Researcher: The target is the paired amphipathic helix protein from Medicago truncatula: MKPQKMKRIYANRPVVDYEYVARYVMKVKTRFQHAGHVYSSFLDILQMYRQKEKNLDEVIREVAILFQGHDDLIHEFANFLPLRG

The starting nanobody, numbered sequentially like the target, is: QVQLQESGGGLVQAGGSLRLSCAASGSISSIDILGWYRQAPGKLRELVAAIGLLDITNYADSVKGRFTISRDNAKNTVYLQMNSLKAEDTAVYYCNAKDFGPSTDQEYWGQGTQVTVSS

Backbone model:
């Protein structure tokens, strides 16, 4: 992977603030309003991260699988990931 | 029903430190955004710090580098470490929780705790 391409992606990353988080969560809830088990699974994945039962790599993988076919939701979720540990 | 209990406020000299705590109890949601707001007399309530999804934090510009928000996920408790306090930090500090559970989109507030910074 070329470092230059990584820098350009990072430079265009939106500011993730409180309002961004709230809008994203409501977007997921609305997107799956007729498939509520998807929203519930998303919440469960996040709950297990909070309880230290899943690490961040597991969360990323499971969310990408859960939202397969919804590339906008996967891309926007990546904005929450820490850039430096 | 969620209840928020603040503690740790008080009187402190400028340059000093305080640590606020807010414990959330009641019905548990799978997503909580927990935060601290403050309101000084004659001013609008403003966000001080919030912690949410994947422990992402946000800070008001006026407190960056001085305040640190953290939480204990096992206890549903959020903390605000306030260092290098200034007279301008004098305010009532309110704990806030937003609950994005499957059946509800509710916001909860604590009663507030007074922080007074003497010069």
């Amino acid at each position: 992977m070329k470092p230059q391409k990584m820098k350009r992606i990072y430079a265009n990353r939106p500011v993730v603030d409180y309002e961004y988080v709230a809008r994203y969560v409501m977007k997921v809830k609305t997107r799956f309003q007729h498939a509520g088990h998807v929203y519930s699974s998303f919440l469960d994945i996040l709950q297990m991260y909070r309880q230290k039962e899943k690490n961040l790599d597991e969360v990323i993988r499971e969310v990408a699988i859960l939202f397969q076919g919804h590339d906008d939701l996967i891309h926007e979720f990546a904005n929450f990931l820490p850039l430096r540990g | 029903q969620v209840q928020l209990q603040e503690s740790g406020g008080g009187l402190v000299q400028a340059g000093g430190s305080l640590r606020l705590s807010c414990a959330a109890s009641g019905s548990i949601s799978s997503i909580d955004i927990l935060g601290w707001y403050r309101q000084a007399p004659g001013k609008l309530r403003e966000l001080v710090a919030a912690i949410g999804l994947l422990d992402i934090t946000n800070y008001a510009d006026s407190v960056k580098g001085r305040f640190t928000i953290s939480r204990d996920n096992a206890k549903n408790t959020v903390y605000l470490q306030m260092n290098s306090l200034k007279a301008e930090d004098t305010a009532v500090y309110y704990c806030n929780a937003k609950d994005f559970g499957p059946s509800t989109d509710q916001e909860y507030w604590g009663q507030g705790t007074q922080v007074t910074v003497s010069s």

Modeller: All structures and outcomes here are computed predictions, not laboratory measurements.

Researcher: The first mutant changes Gln106 to Glu in the binder's CDR3, where glutamine makes no steady target contact. Is it worth pursuing?

Modeller: Not for binding, which is predicted to be unchanged. Glutamate makes no steady contact either, so its charge probably matters little. The start remains the working design.

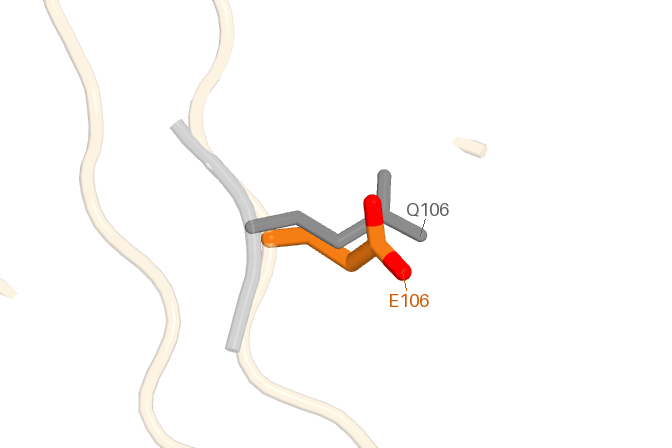
Gln106 to Glu, with old side chains gray, new ones orange and target residues blue, though none is near enough to draw here. Throughout, dashed lines are the polar contacts of just the one model drawn; the description keeps to bonds found in a majority of the models.

Researcher: Take Leu53 to Ser and Ile56 to Leu in CDR2, with Thr104 to Ser in CDR3. Leu53 packs against the target's Val21, Leu46 and Phe80, Ile56 meets Val16 and Phe80, and Thr104 grazes Lys29. Do these impair binding?

Modeller: Yes, predicted binding is impaired, and no reliable pose emerges. Putting polar serine in a hydrophobic patch is a plausible cause, but the three changes cannot be separated.

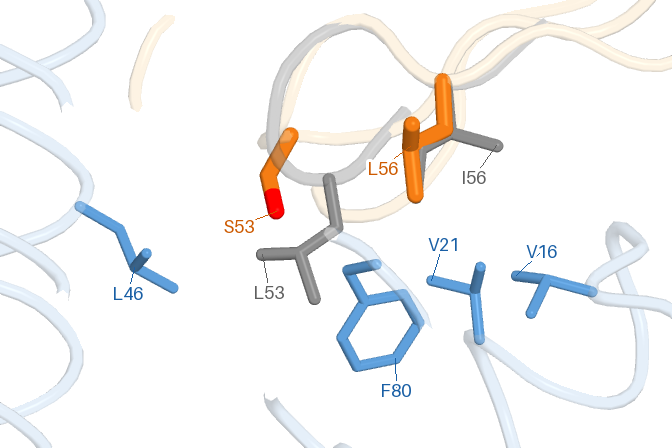
Ile56 to Leu and Leu53 to Ser, laid onto the earlier pose beside target Val16, Val21, Leu46 and Phe80.

Researcher: In CDR1, Asp32 forms a salt bridge with the target's Arg50. Say whether Asp32 to Phe raises binding.

Modeller: It doesn't; computed binding is about flat. The ring lies against the target's Leu43, Leu46 and Arg50, perhaps repaying the lost bridge through packing. Asp32 stays.

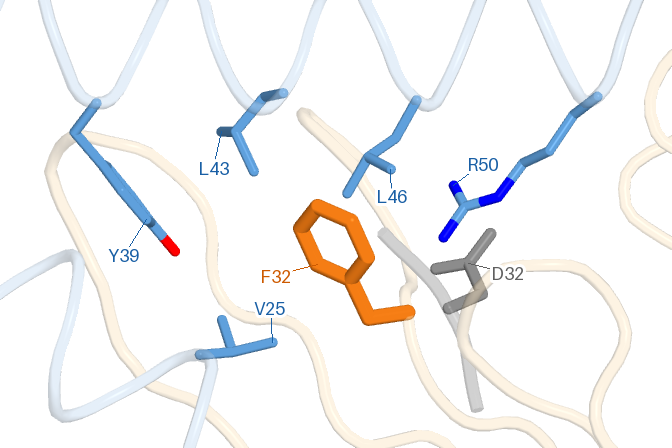
Asp32 to Phe, near target Leu43, Leu46 and Arg50.

Researcher: Consider Ser30 to Gly, Leu54 to Phe and Thr104 to Asp. Ser30's backbone hydrogen-bonds to the target's Arg50, Leu54 contacts Tyr49, Leu56 and Phe77, and Thr104 skims Lys29. Beneficial, detrimental or neutral?

Modeller: Beneficial in the prediction, so this becomes the working design. Phe54 keeps leucine's partners and adds the target's Phe80 and Pro82. Gly30 and Asp104 touch only lightly, while the binder's Ile28 gains a backbone bond to Arg50. Fuller packing may help, though this mutant alone cannot assign credit.

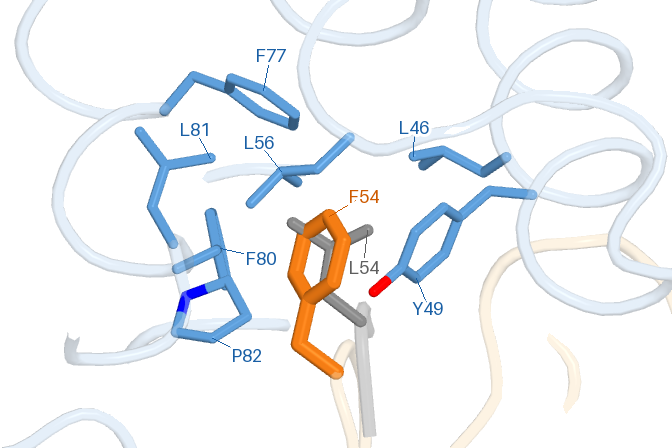
Leu54 to Phe, among target Tyr49, Leu56, Phe77, Phe80 and Pro82.

Researcher: Asn58 in CDR2 now just brushes the target's Asp17. Is Asn58 to Ser worth pursuing?

Modeller: No, it is predicted to bind worse. Serine brushes Asp17 too, so local contacts explain little, although the binder's Phe100 loses its backbone bond to target Tyr39.

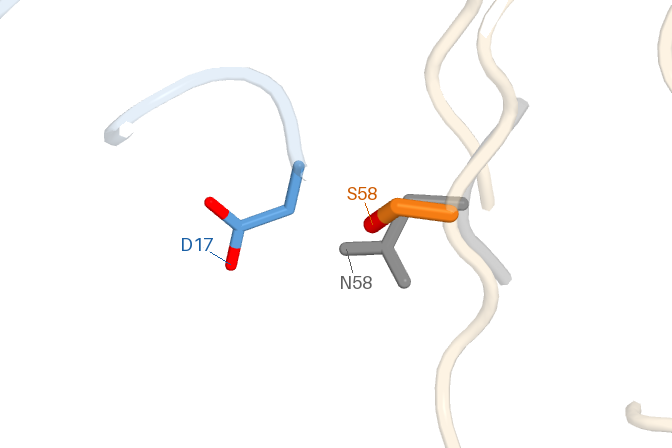
Asn58 to Ser, beside target Asp17.

Researcher: What about Ile31 to Leu, Phe100 to Leu and Pro102 to Gly? Ile31 rests on the target's Val25, Phe42, Leu43 and Leu46. Phe100 covers Val21, Ala22 and Val25 and bonds through its backbone to Tyr39, while Pro102 meets Leu43. Does binding suffer?

Modeller: Yes, severely in the prediction, with no dependable pose. Reshaping several hydrophobic contacts while loosening CDR3 may spoil the fit, but no single change can be blamed.

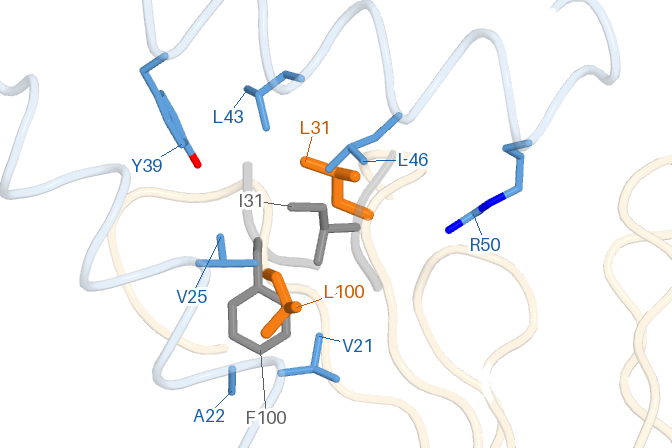
Phe100 to Leu and Ile31 to Leu, with target Val21, Ala22, Val25, Tyr39, Leu43 and Leu46.

Researcher: Phe54 sits among the target's Tyr49, Leu56, Phe77, Phe80 and Pro82. Say whether Phe54 to Met raises binding.

Modeller: It doesn't; it lowers predicted binding. Methionine keeps the aromatic neighbours and reaches the target's Val59, but loses Leu56 and Pro82. A flexible chain probably fills this pocket less well than a flat ring.

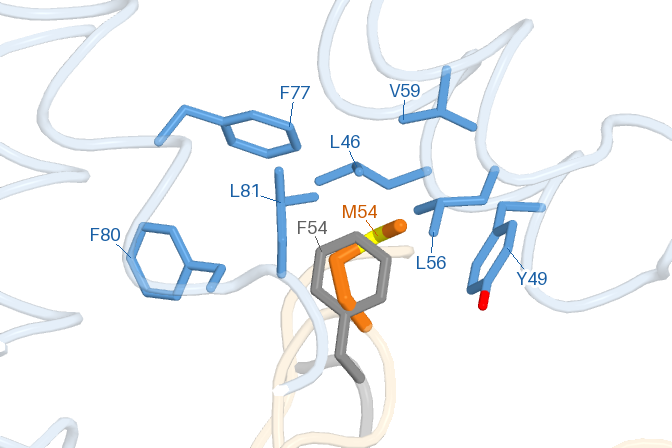
Phe54 to Met, with target Tyr49, Leu56, Val59, Phe77 and Phe80.

Researcher: Ser29 in CDR1 makes a backbone hydrogen bond to the target's Arg50. How would you label Ser29 to Trp?

Modeller: Detrimental, as modelled. Tryptophan only skims the target's Gln47 and Arg50, and binder residues 28 and 29 both lose their backbone bonds to Arg50. Its bulk may displace the loop.

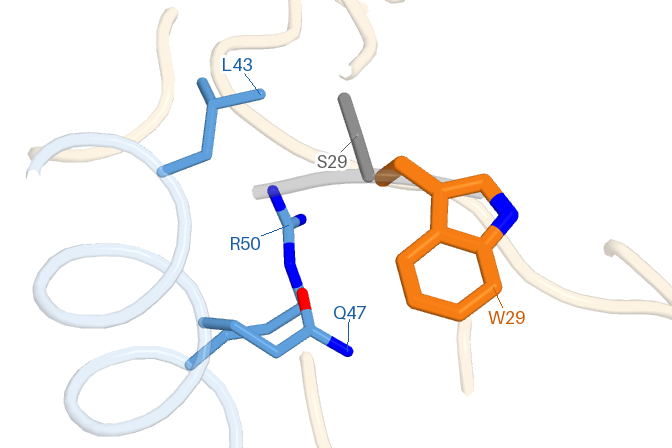
Ser29 to Trp, near target Leu43, Gln47 and Arg50.

Researcher: Phe54 to Leu restores the original residue in the pocket lined by the target's Tyr49, Leu56, Phe77, Phe80 and Pro82. Is that worth pursuing?

Modeller: No, computed binding is worse. Leucine misses Phe80 and Pro82, and CDR1 loses backbone bonds to target Arg50. This isolates position 54, suggesting that the ring contributed to the earlier gain.

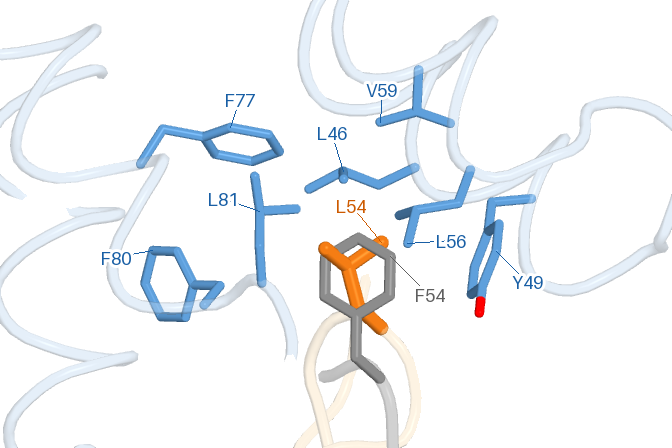
Phe54 to Leu, with target Tyr49, Leu56, Phe77 and Phe80.

Researcher: Return to Asn58, with its faint contact to the target's Asp17. Does Asn58 to Tyr impair binding?

Modeller: Yes, the predicted drop is large. Tyrosine finds no steady partner, and CDR1 loses backbone bonds to target Arg50. With smaller and larger replacements both worse, asparagine may support the binding geometry in ways its contacts don't reveal.

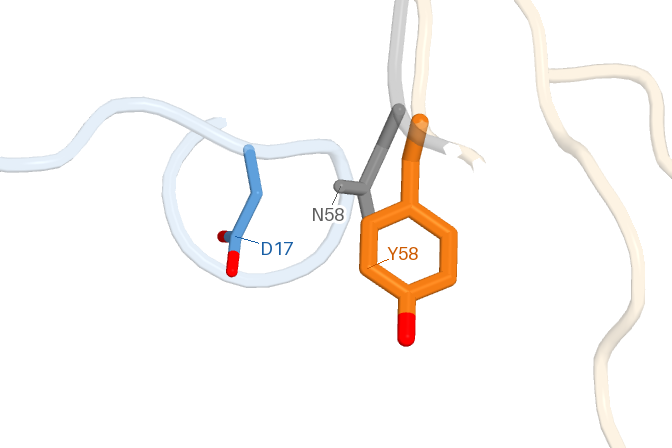
Asn58 to Tyr, beside target Asp17.

Researcher: Ile56 lies against the target's Val16 and Phe80. Say whether Ile56 to Arg raises binding.

Modeller: It does in the prediction, and Arg56 joins the working design. It gives up Phe80 but keeps Val16 and hydrogen-bonds to the backbone of target Asn79. A long chain with a polar tip seems to suit this spot, despite the like charge of target Arg13 nearby.

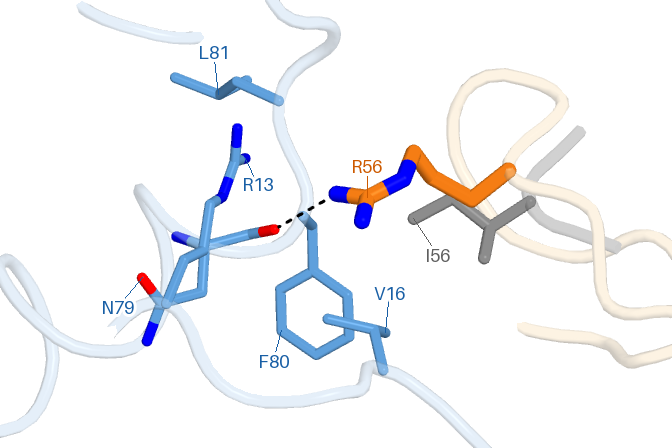
Ile56 to Arg, with target Arg13, Val16, Asn79 and Phe80.

Researcher: Now take Ser29 to Tyr, Asp32 to Trp and Arg56 to Val. Ser29's backbone and Asp32's charge engage the target's Arg50, while Arg56 contacts Val16 and Asn79 near Arg13. Which label fits?

Modeller: Detrimental, by a wide predicted margin. Tyr29 and Val56 make only glancing contacts, and those Arg50 and Asn79 interactions vanish. Trp32 spreads across the target's Val21, Val25, Phe42, Leu43 and Leu46, while the binder's Ile31 loses the last three. Crowding is plausible, but individual effects are unresolved.

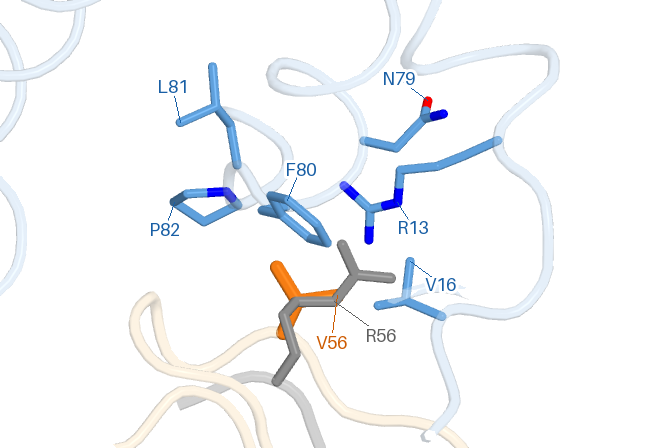
Arg56 to Val, with target Arg13, Val16, Asn79, Phe80, Leu81 and Pro82.

Researcher: Pro102 touches the target's Leu43. Is Pro102 to Gly worth pursuing alone?

Modeller: No, it is expected to bind worse. Glycine gains a backbone bond to target Lys29, but both this position and the binder's Ile31 lose Leu43. Proline probably supplies useful stiffness as well as packing.

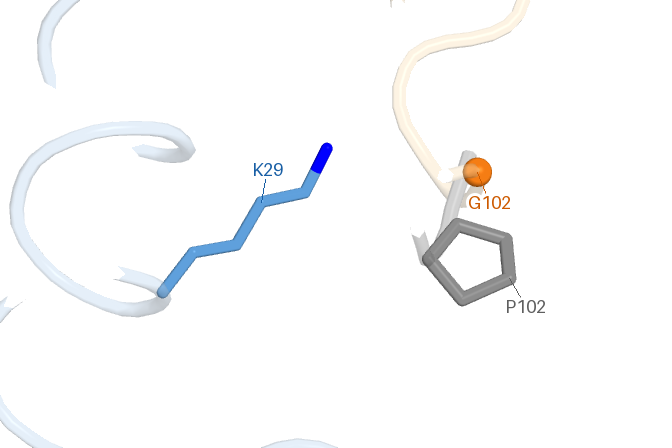
Pro102 to Gly near target Lys29, with the old binder laid onto the new pose.

Researcher: Gly30 sits loosely beside the target's Leu43, Leu46, Gln47 and Arg50. Does Gly30 to Ala impair binding?

Modeller: No, it improves predicted binding and enters the working design. Alanine packs against Leu46 and Gln47, and its backbone bonds to Arg50. The binder's Ser29 also gains contact with target Leu43, and Ile31 with Tyr39. The methyl group probably fills a small gap and steadies CDR1.

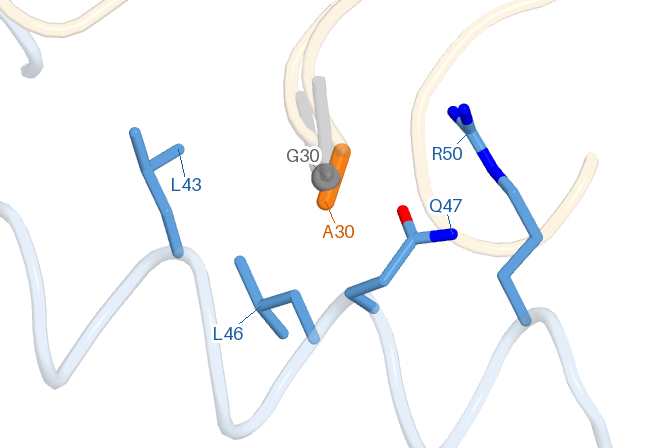
Gly30 to Ala, with target Leu43, Leu46, Gln47 and Arg50.

Researcher: Gly101 in CDR3 bonds through its backbone to the target's Lys29. Say whether Gly101 to Ala raises binding.

Modeller: It doesn't; modelled binding falls sharply. The bond survives, but the binder's Ser29, Ile31 and Arg56 each lose a contact. The loop may need a backbone shape that favors glycine, though the contacts hardly explain so large a drop.

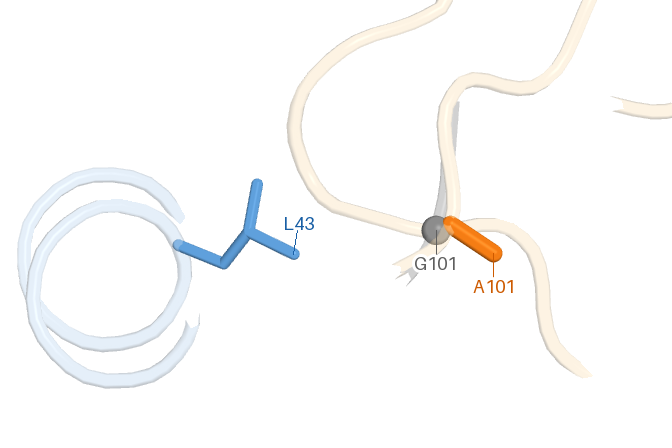
Gly101 to Ala, near target Leu43.

Researcher: Phe100 covers the target's Tyr18, Val21, Ala22 and Val25, with a backbone bond to Tyr39. What label does Phe100 to Tyr get?

Modeller: Detrimental, according to the prediction. Tyrosine loses Tyr18 and keeps the rest. Its hydroxyl may be poorly accommodated on this largely nonpolar surface, so Phe100 stays.

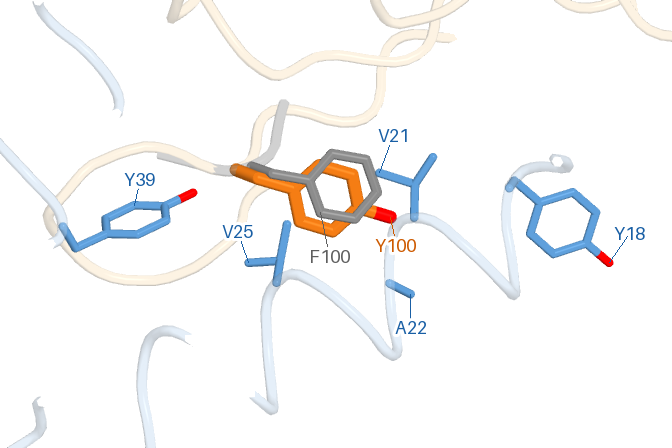
Phe100 to Tyr, with target Tyr18, Val21, Ala22, Val25 and Tyr39.

Researcher: Which design is best overall?

Modeller: The one carrying Ser30 to Ala, Leu54 to Phe, Ile56 to Arg and Thr104 to Asp. It is predicted to bind far better than the start, with a confidently modelled interface: QVQLQESGGGLVQAGGSLRLSCAASGSISAIDILGWYRQAPGKLRELVAAIGLFDRTNYADSVKGRFTISRDNAKNTVYLQMNSLKAEDTAVYYCNAKDFGPSDDQEYWGQGTQVTVSS

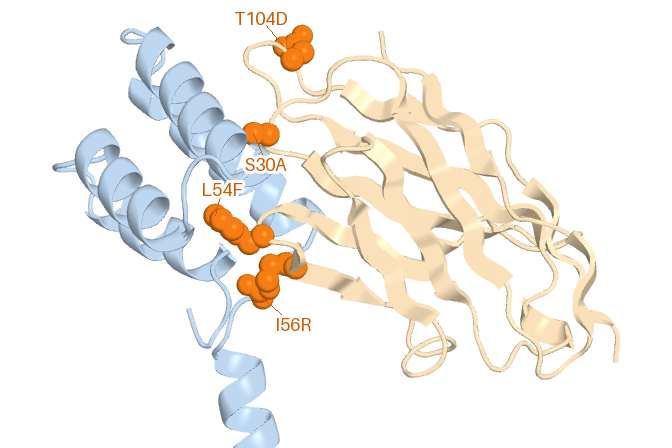
The final complex, target pale blue and binder pale orange, with side chains that differ from the start as orange spheres.

Researcher: What does this target want from a binder?

Modeller: The predictions favor close hydrophobic packing on its helices. Binder Phe54 suits the pocket around target Tyr49, Phe77 and Phe80 better than leucine or methionine, and Phe100 suits the Tyr18 to Val25 face better than tyrosine. Binder Ile31 and Leu53 add packing around target Leu46, though neither is tested alone.

Around that core, they favor small residues at binder positions 29 and 30, with backbones bonded to target Arg50, and Arg56 reaching target Asn79. Position 32 accepts aspartate or phenylalanine in the starting design. Keep the binder's Asn58, Gly101 and Pro102, and avoid bulk at 29 or 58, even a methyl at 101, and glycine at 102.